Single and paired substitutions in a minibinder against a Leviviricetes coat protein

The starting design is a 73-residue minibinder that sets its first helix and part of a β-sheet against the target, a coat protein from the Leviviricetes, a class of RNA bacteriophages. All structures and rankings here are model predictions, and none has been tested experimentally.

Target sequence: MSIPNPLVITVNSVAKNLPRINMDNYGSEYYFADTTESWRVKIRHSQESPGKDGVALDRHNVELTHVVYATGSAAAITTQVYTVLRDNPQFSTAVQLGYLQAALDTLVDATFAGYLFGWQS

Starting design: SDKEEIITQKELQEFFQYYAEAGYKIKVKPKDGKVIIILYRDPNGSSGLKYIIYEVSRNADGTYTLRIIKEKQ

The predicted pose of the binder on its target:
Amino acid sequence: MSIPNPLVITVNSVAKNLPRINMDNYGSEYYFADTTESWRVKIRHSQESPGKDGVALDRHNVELTHVVYATGSAAAITTQVYTVLRDNPQFSTAVQLGYLQAALDTLVDATFAGYLFGWQS
Amino acid sequence: SDKEEIITQKELQEFFQYYAEAGYKIKVKPKDGKVIIILYRDPNGSSGLKYIIYEVSRNADGTYTLRIIKEKQ
Repeated sequence: MSIPNPLVITVNSVAKNLPRINMDNYGSEYYFADTTESWRVKIRHSQESPGKDGVALDRHNVELTHVVYATGSAAAITTQVYTVLRDNPQFSTAVQLGYLQAALDTLVDATFAGYLFGWQS
Repeated sequence: SDKEEIITQKELQEFFQYYAEAGYKIKVKPKDGKVIIILYRDPNGSSGLKYIIYEVSRNADGTYTLRIIKEKQ
């Protein structure tokens, strides 16, 4: 099984279909552009060097980039969200998914996100 | 004799997928409500560079007009 092509992301209830435009053994790039905006998802995988404990974590990086193009006197607007999962391959997939869900569920909660946008910590 | 084609947004998505699968690299350069899509590949890694450059504009009905403005095949 592999990541779908095109990759579908849903932004504010609108599906964006991003065809794969680049792929190698360690990652892929999904991209769509029209005359006003572009959407890009980059996925990379790597294994980190072992730390002091001898454990080499797996790194999974997912980057979403949205660009609204410049028009007349209005500058381009770029928005990015990065997610990096550093997972311990000694744990089960279910355990690793649980960590990811805990972090992302917190971040997408509207009240919590409002605190972040307000620079609270 | 202009090389123009009118396509839907879905067909524009398929356009990107088609050229990516054919081995082209894709650059998009937005300009003043239009975009320039540069498709290029070097099939032998030497003097064999191939390219197609499209100008893309959005029509009032939400379709896109694609026009080839330069190519080398």

The binder's helix lies across the target's strands. Binder L12 touches target F32 and D34, Q13 rests on target F32 and hydrogen-bonds to target N17, and F16 covers target Y31, F32 and A33. Further along, binder Q17 meets target P19, and A20 meets target I21.

From the binder's sheet, V28 lies against target Y31 and A33, while P30 and V35 reach target Y69. Binder V35, R58 and Y64 gather at the target loop holding D34 and T35, with Y64 hydrogen-bonded to D34. Each candidate is built on, and compared with, the best design so far, called the incumbent.

1. R58N ranks about the same as the starting design. This position on the binder's fourth strand touches target T35 with either side chain, so the contact seems to need neither arginine's length nor its charge. The starting design remains the incumbent.

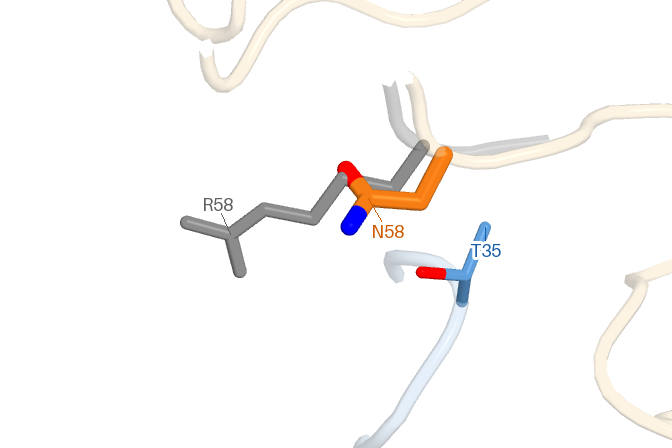
R58N beside target T35, with the old side chain in gray, the new one in orange and the target in blue. In every panel, a dashed line is a polar contact in that particular model; the text follows the consensus of the predictions, so the two can differ.

2. A20G ranks better. In the binder's helix, alanine rests against target I21, whereas glycine only grazes target R20 and I21. Glycine usually costs a helix some stability, and a lighter contact does not itself explain the gain. Removing the methyl group may let the helix settle more comfortably on the target. A20G is carried forward.

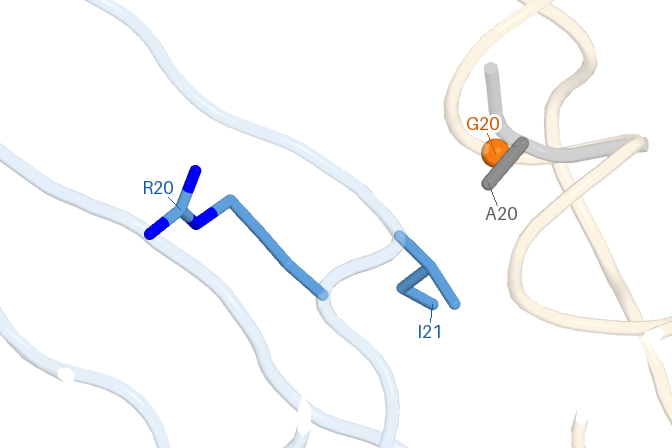
A20G with target R20 and I21.

3. With G33N, the ranking is essentially unchanged. The glycine sits in a binder loop and just brushes target T35, and the asparagine makes no lasting contact with the target. The position appears peripheral, and the incumbent stays.

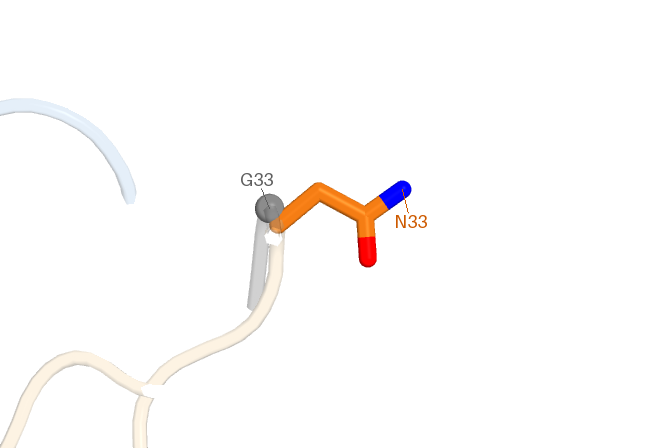
G33N, with no target residue near enough to be drawn.

4. F16Y produces a better-ranked candidate. In the incumbent, this helix phenylalanine lies against target P19, Y31, F32 and A33. Tyrosine keeps Y31, F32 and A33 and adds a hydrogen bond to the backbone of A33, although the P19 contact drops out and binder L12 leaves target D34. The likely benefit is that the ring still covers the hydrophobic patch while its hydroxyl finds a polar partner. This candidate becomes the incumbent.

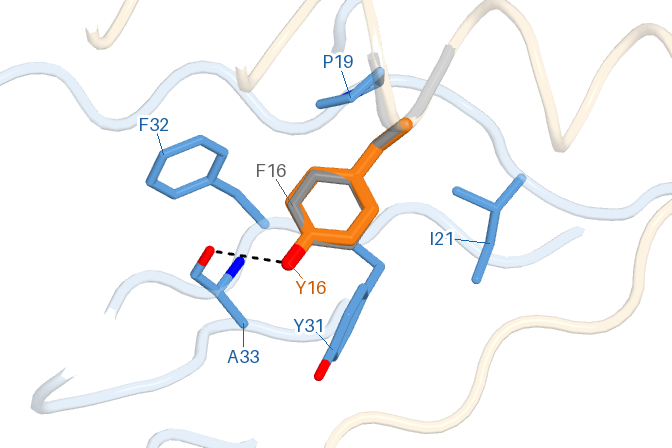
F16Y among target P19, I21, Y31, F32 and A33.

5. Q9R ranks far worse. The glutamine, early in the binder's helix, leans on target F32. With arginine the model cannot place the binder confidently, so there are no new contacts to interpret. A longer, positively charged side chain may be hard to accommodate here. The substitution is dropped.

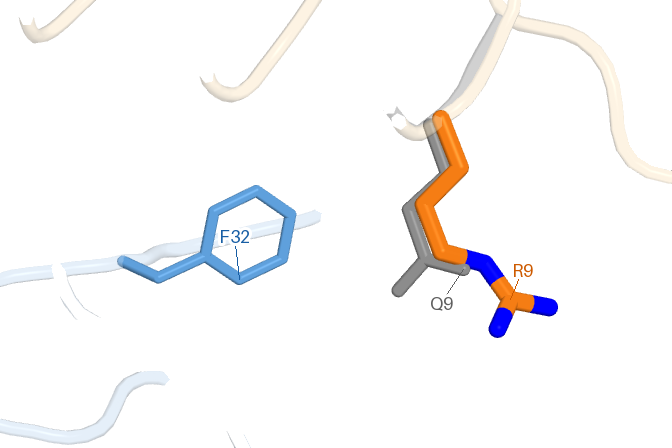
Q9R near target F32, with the variant overlaid on the earlier design's pose.

6. V35H falls to a far worse rank. Valine, on the binder's third strand, fits against target D34, T35 and Y69. Histidine keeps D34 and T35 and hydrogen-bonds to both the side chain and backbone of target T35, but loses Y69. Binder R58 and Y64 also come off target T35, and binder Q17 off target P19. The rigid polar ring may disturb the surrounding fit by more than its hydrogen bonds repay. Valine stays.

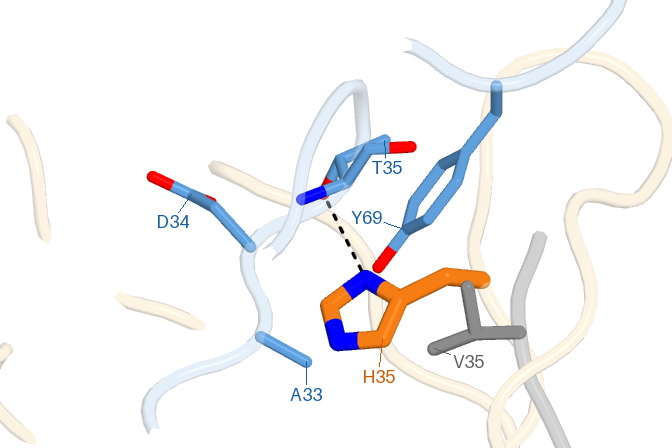
V35H with target A33, D34, T35 and Y69.

7. Y16I ranks worse. Isoleucine at this helix position touches target P19, F32 and A33, but gives up tyrosine's contact with target Y31 and its hydrogen bond to the A33 backbone. New contacts from binder L12 to target D34 and binder V28 to target Y69 do not make up the difference. Hydrophobicity alone seems insufficient without the ring's reach and its hydroxyl, and tyrosine is retained.

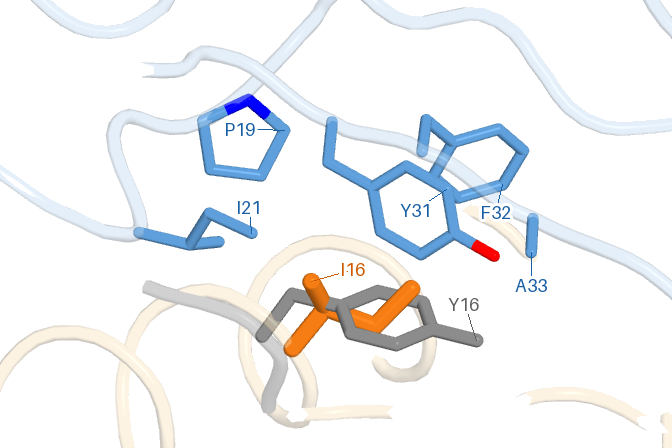
Y16I among target P19, I21, Y31, F32 and A33.

8. Q9E leaves the ranking about where it was. Glutamate has nearly the shape of glutamine and rests on target F32 in the same way, though binder Q17 loses target P19. A negative charge is apparently tolerated at this point on the helix, at least on a side chain of this length. The incumbent is unchanged.

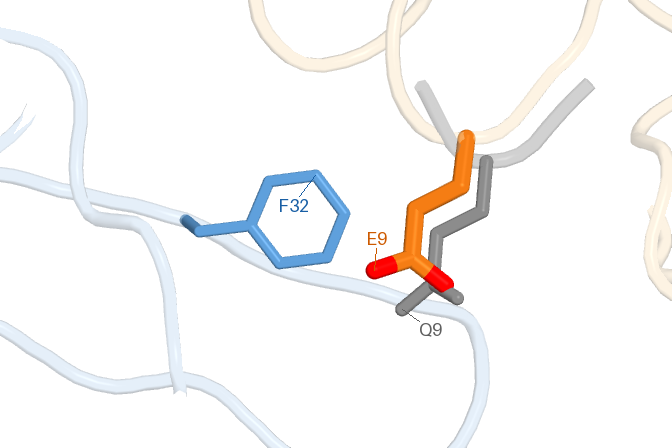
Q9E beside target F32.

9. V35L and R58K together rank better. On the binder's third strand, leucine keeps valine's contacts with target D34, T35 and Y69 and extends to target A33. On the fourth, lysine only skims target T35, where arginine made firmer contact. Binder I26 gains a backbone hydrogen bond to target N22, while binder V28 leaves target A33 and binder Y64 leaves target T35. Leucine's extra nonpolar reach is a plausible contributor, but neither substitution is tested alone. Both enter the incumbent.

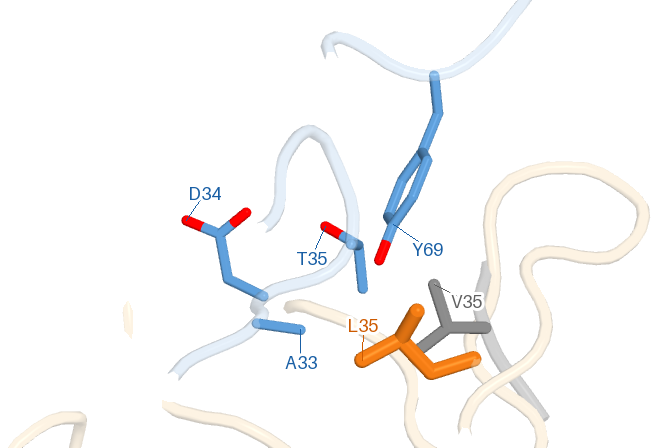
V35L with target A33, D34, T35 and Y69.

10. Pairing E21D with L35T makes no appreciable difference to the rank. In the binder's helix, glutamate grazes target N5, and aspartate instead grazes target R20 and I21. On the third strand, threonine gives up leucine's contacts with target A33, D34 and Y69, but stays against target T35 and hydrogen-bonds to its backbone.

Elsewhere, binder Q17 gains a hydrogen bond to target N5, and binder I26 and V28 pick up target Y31 and A33, respectively. Binder Q13 loses target N17, hydrogen bond included, and binder Y16 loses the target P19 contact it had regained. Gains and losses may offset each other. The result also suggests that losing Y69 does not alone account for the histidine outcome in candidate 6. Neither substitution is kept.

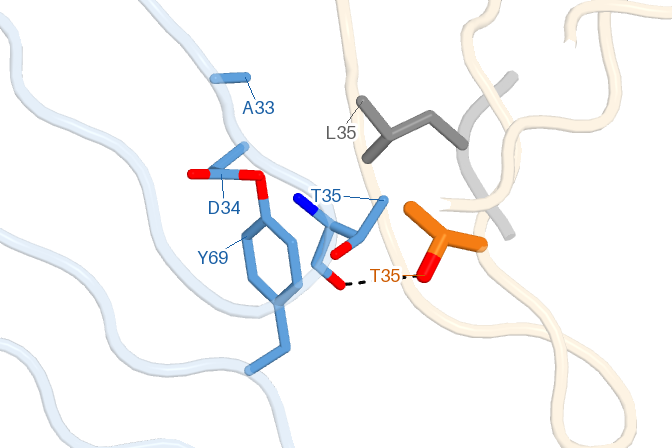
L35T with target A33, D34, T35 and Y69.

11. Y16T ranks far worse. The incumbent's tyrosine spans target P19, Y31, F32 and A33 and hydrogen-bonds to the A33 backbone, whereas the threonine candidate has no reliable predicted placement. Threonine also carries a hydroxyl, but it is probably too short to cover the patch or reach that backbone, and its β-branching is unfavorable in a helix. Tyrosine stays.

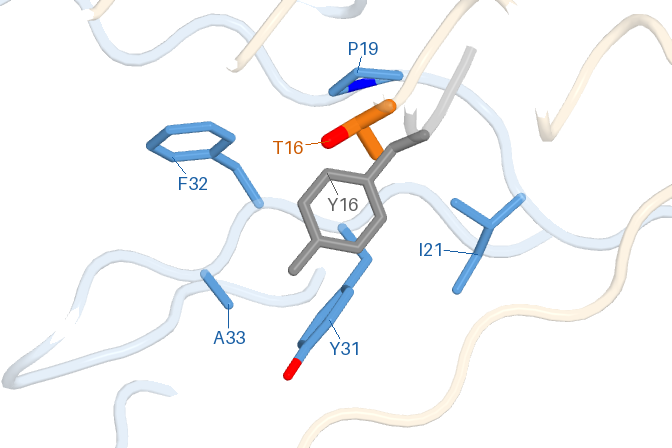
Y16T with target P19, I21, Y31, F32 and A33.

12. G33E ranks level with the incumbent. Like glycine, glutamate in this binder loop only brushes target T35, and it adds a faint contact with target G72. Binder L12 regains target D34 and binder Y64 regains target T35, without evident benefit. As with asparagine, the side chain seems too peripheral to matter, and glycine remains.

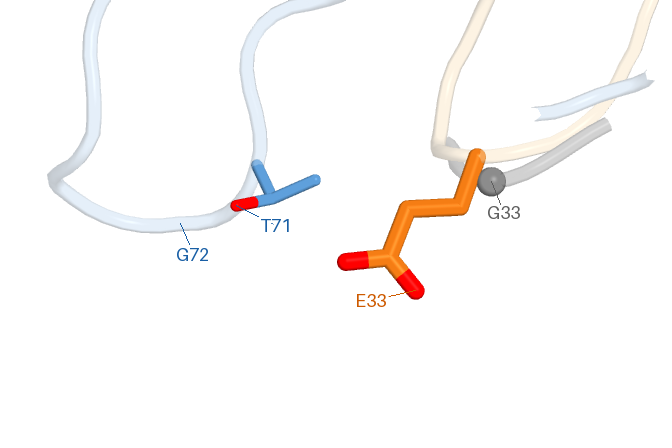
G33E near target T71 and G72.

13. Q13K comes out worse in the ranking. Lysine at this helix position still lies against target N17, P19 and F32, but lacks glutamine's hydrogen bond to target N17. Binder I26 loses its backbone hydrogen bond to target N22, while binder K58 forms a salt bridge and Y64 a hydrogen bond with target D34. Candidate 10 loses the N17 bond without a penalty, so the cost may instead come from placing a charge beside nonpolar P19 and F32. Glutamine is retained.

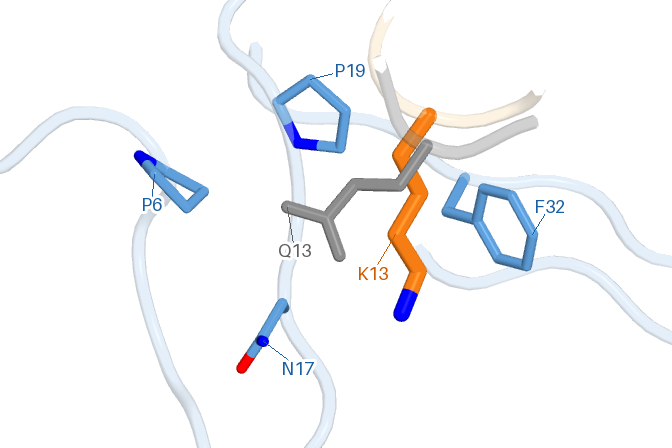
Q13K with target P6, N17, P19 and F32.

14. The combination of Q9D and K25E ranks worse. In the helix, the shorter aspartate hardly reaches target F32, on which glutamine rests. On the second strand, lysine hydrogen-bonds to the backbone of target M23, while glutamate, which cannot donate such a bond when charged, has no persistent target contact. Binder Q17 also loses target N5, and binder I26 its backbone bond to target N22. Either substitution, or both, could be responsible, and neither is carried forward.

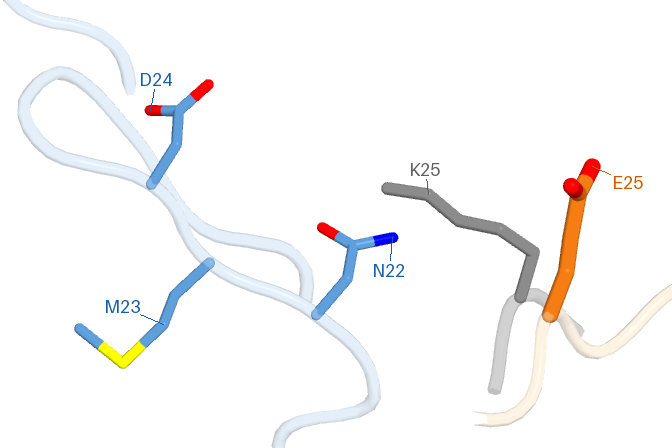
K25E near target N22, M23 and D24.

15. Y16R with P30V ranks far worse. In the incumbent, the helix tyrosine covers the patch around target F32 and bonds to the A33 backbone, and the second-strand proline rests on target Y69. The candidate yields no trustworthy arrangement of the complex. Replacing the ring with a flexible, charged side chain is a likely cause given the other results at position 16, but the effect of P30V cannot be separated. Both are discarded.

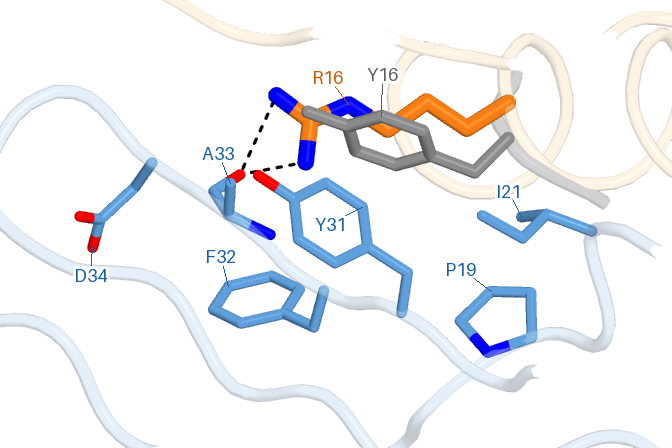
Y16R with target P19, I21, Y31, F32, A33 and D34.

16. Q17N ranks better. Glutamine at this helix position touches target N5 and P19, while the shorter asparagine hydrogen-bonds to the backbone of target R20. Binder V28 shifts from target Y31 to A33, and binder K58 and Y64 form a salt bridge and a hydrogen bond, respectively, with target D34. The hydrogen bonds from binder Q13 to target N17 and binder I26 to target N22 are lost. Because the same D34 interactions appear in the worse-ranked candidate 13, the new bond to R20 is the more plausible source of the gain. Q17N is kept.

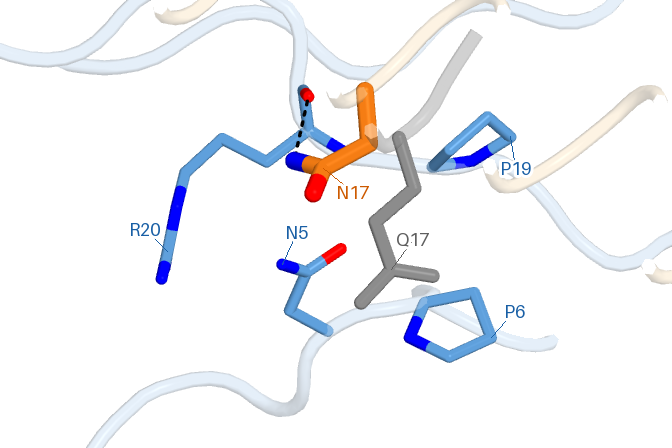
Q17N with target N5, P6, P19 and R20.

Candidate 16 is the best design overall. It carries F16Y, Q17N, A20G, V35L and R58K, ranks far better than the starting design, and has a confidently predicted interface.

Final design: SDKEEIITQKELQEFYNYYGEAGYKIKVKPKDGKLIIILYRDPNGSSGLKYIIYEVSKNADGTYTLRIIKEKQ

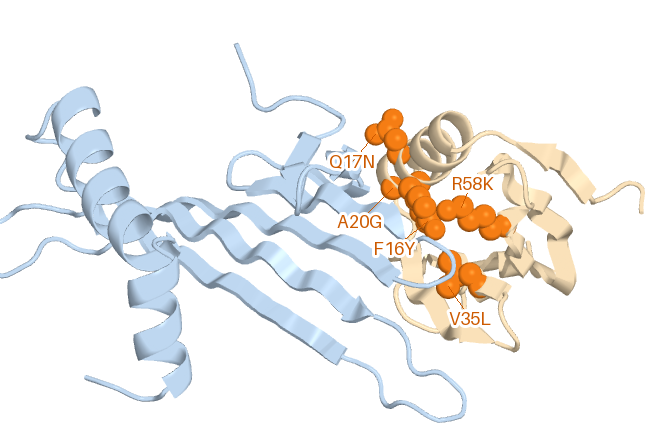
The final complex, with the target in pale blue, the binder in pale orange and the side chains that differ from the start as orange spheres.

Against this target, the predictions favor a helix that covers the patch at target Y31, F32 and A33 and hydrogen-bonds to nearby backbone. Binder position 16 is central. Tyrosine does best there, ahead of phenylalanine, while isoleucine, threonine and, in a paired substitution, arginine fare badly. Asparagine is favored at binder position 17, where it reaches the backbone of target R20, and glycine over alanine at 20. Binder Q9, L12 and Q13 complete the cover of target F32. Glutamate is tolerated at 9, but arginine at 9 and lysine at 13 are disfavored, as is the Q9D and K25E pair.

On the binder's sheet, the favored design uses nonpolar I26, V28, P30 and L35 against target I21, A33 and Y69, with binder K58 and Y64 as polar partners for target D34. Leucine at binder position 35 is favored together with lysine at 58, threonine at 35 is tolerated alongside E21D, and histidine there is best avoided. Binder loop position 33 appears permissive. Added hydrogen bonds do not guarantee a better rank, and the predictions favor them when the surrounding fit is largely preserved.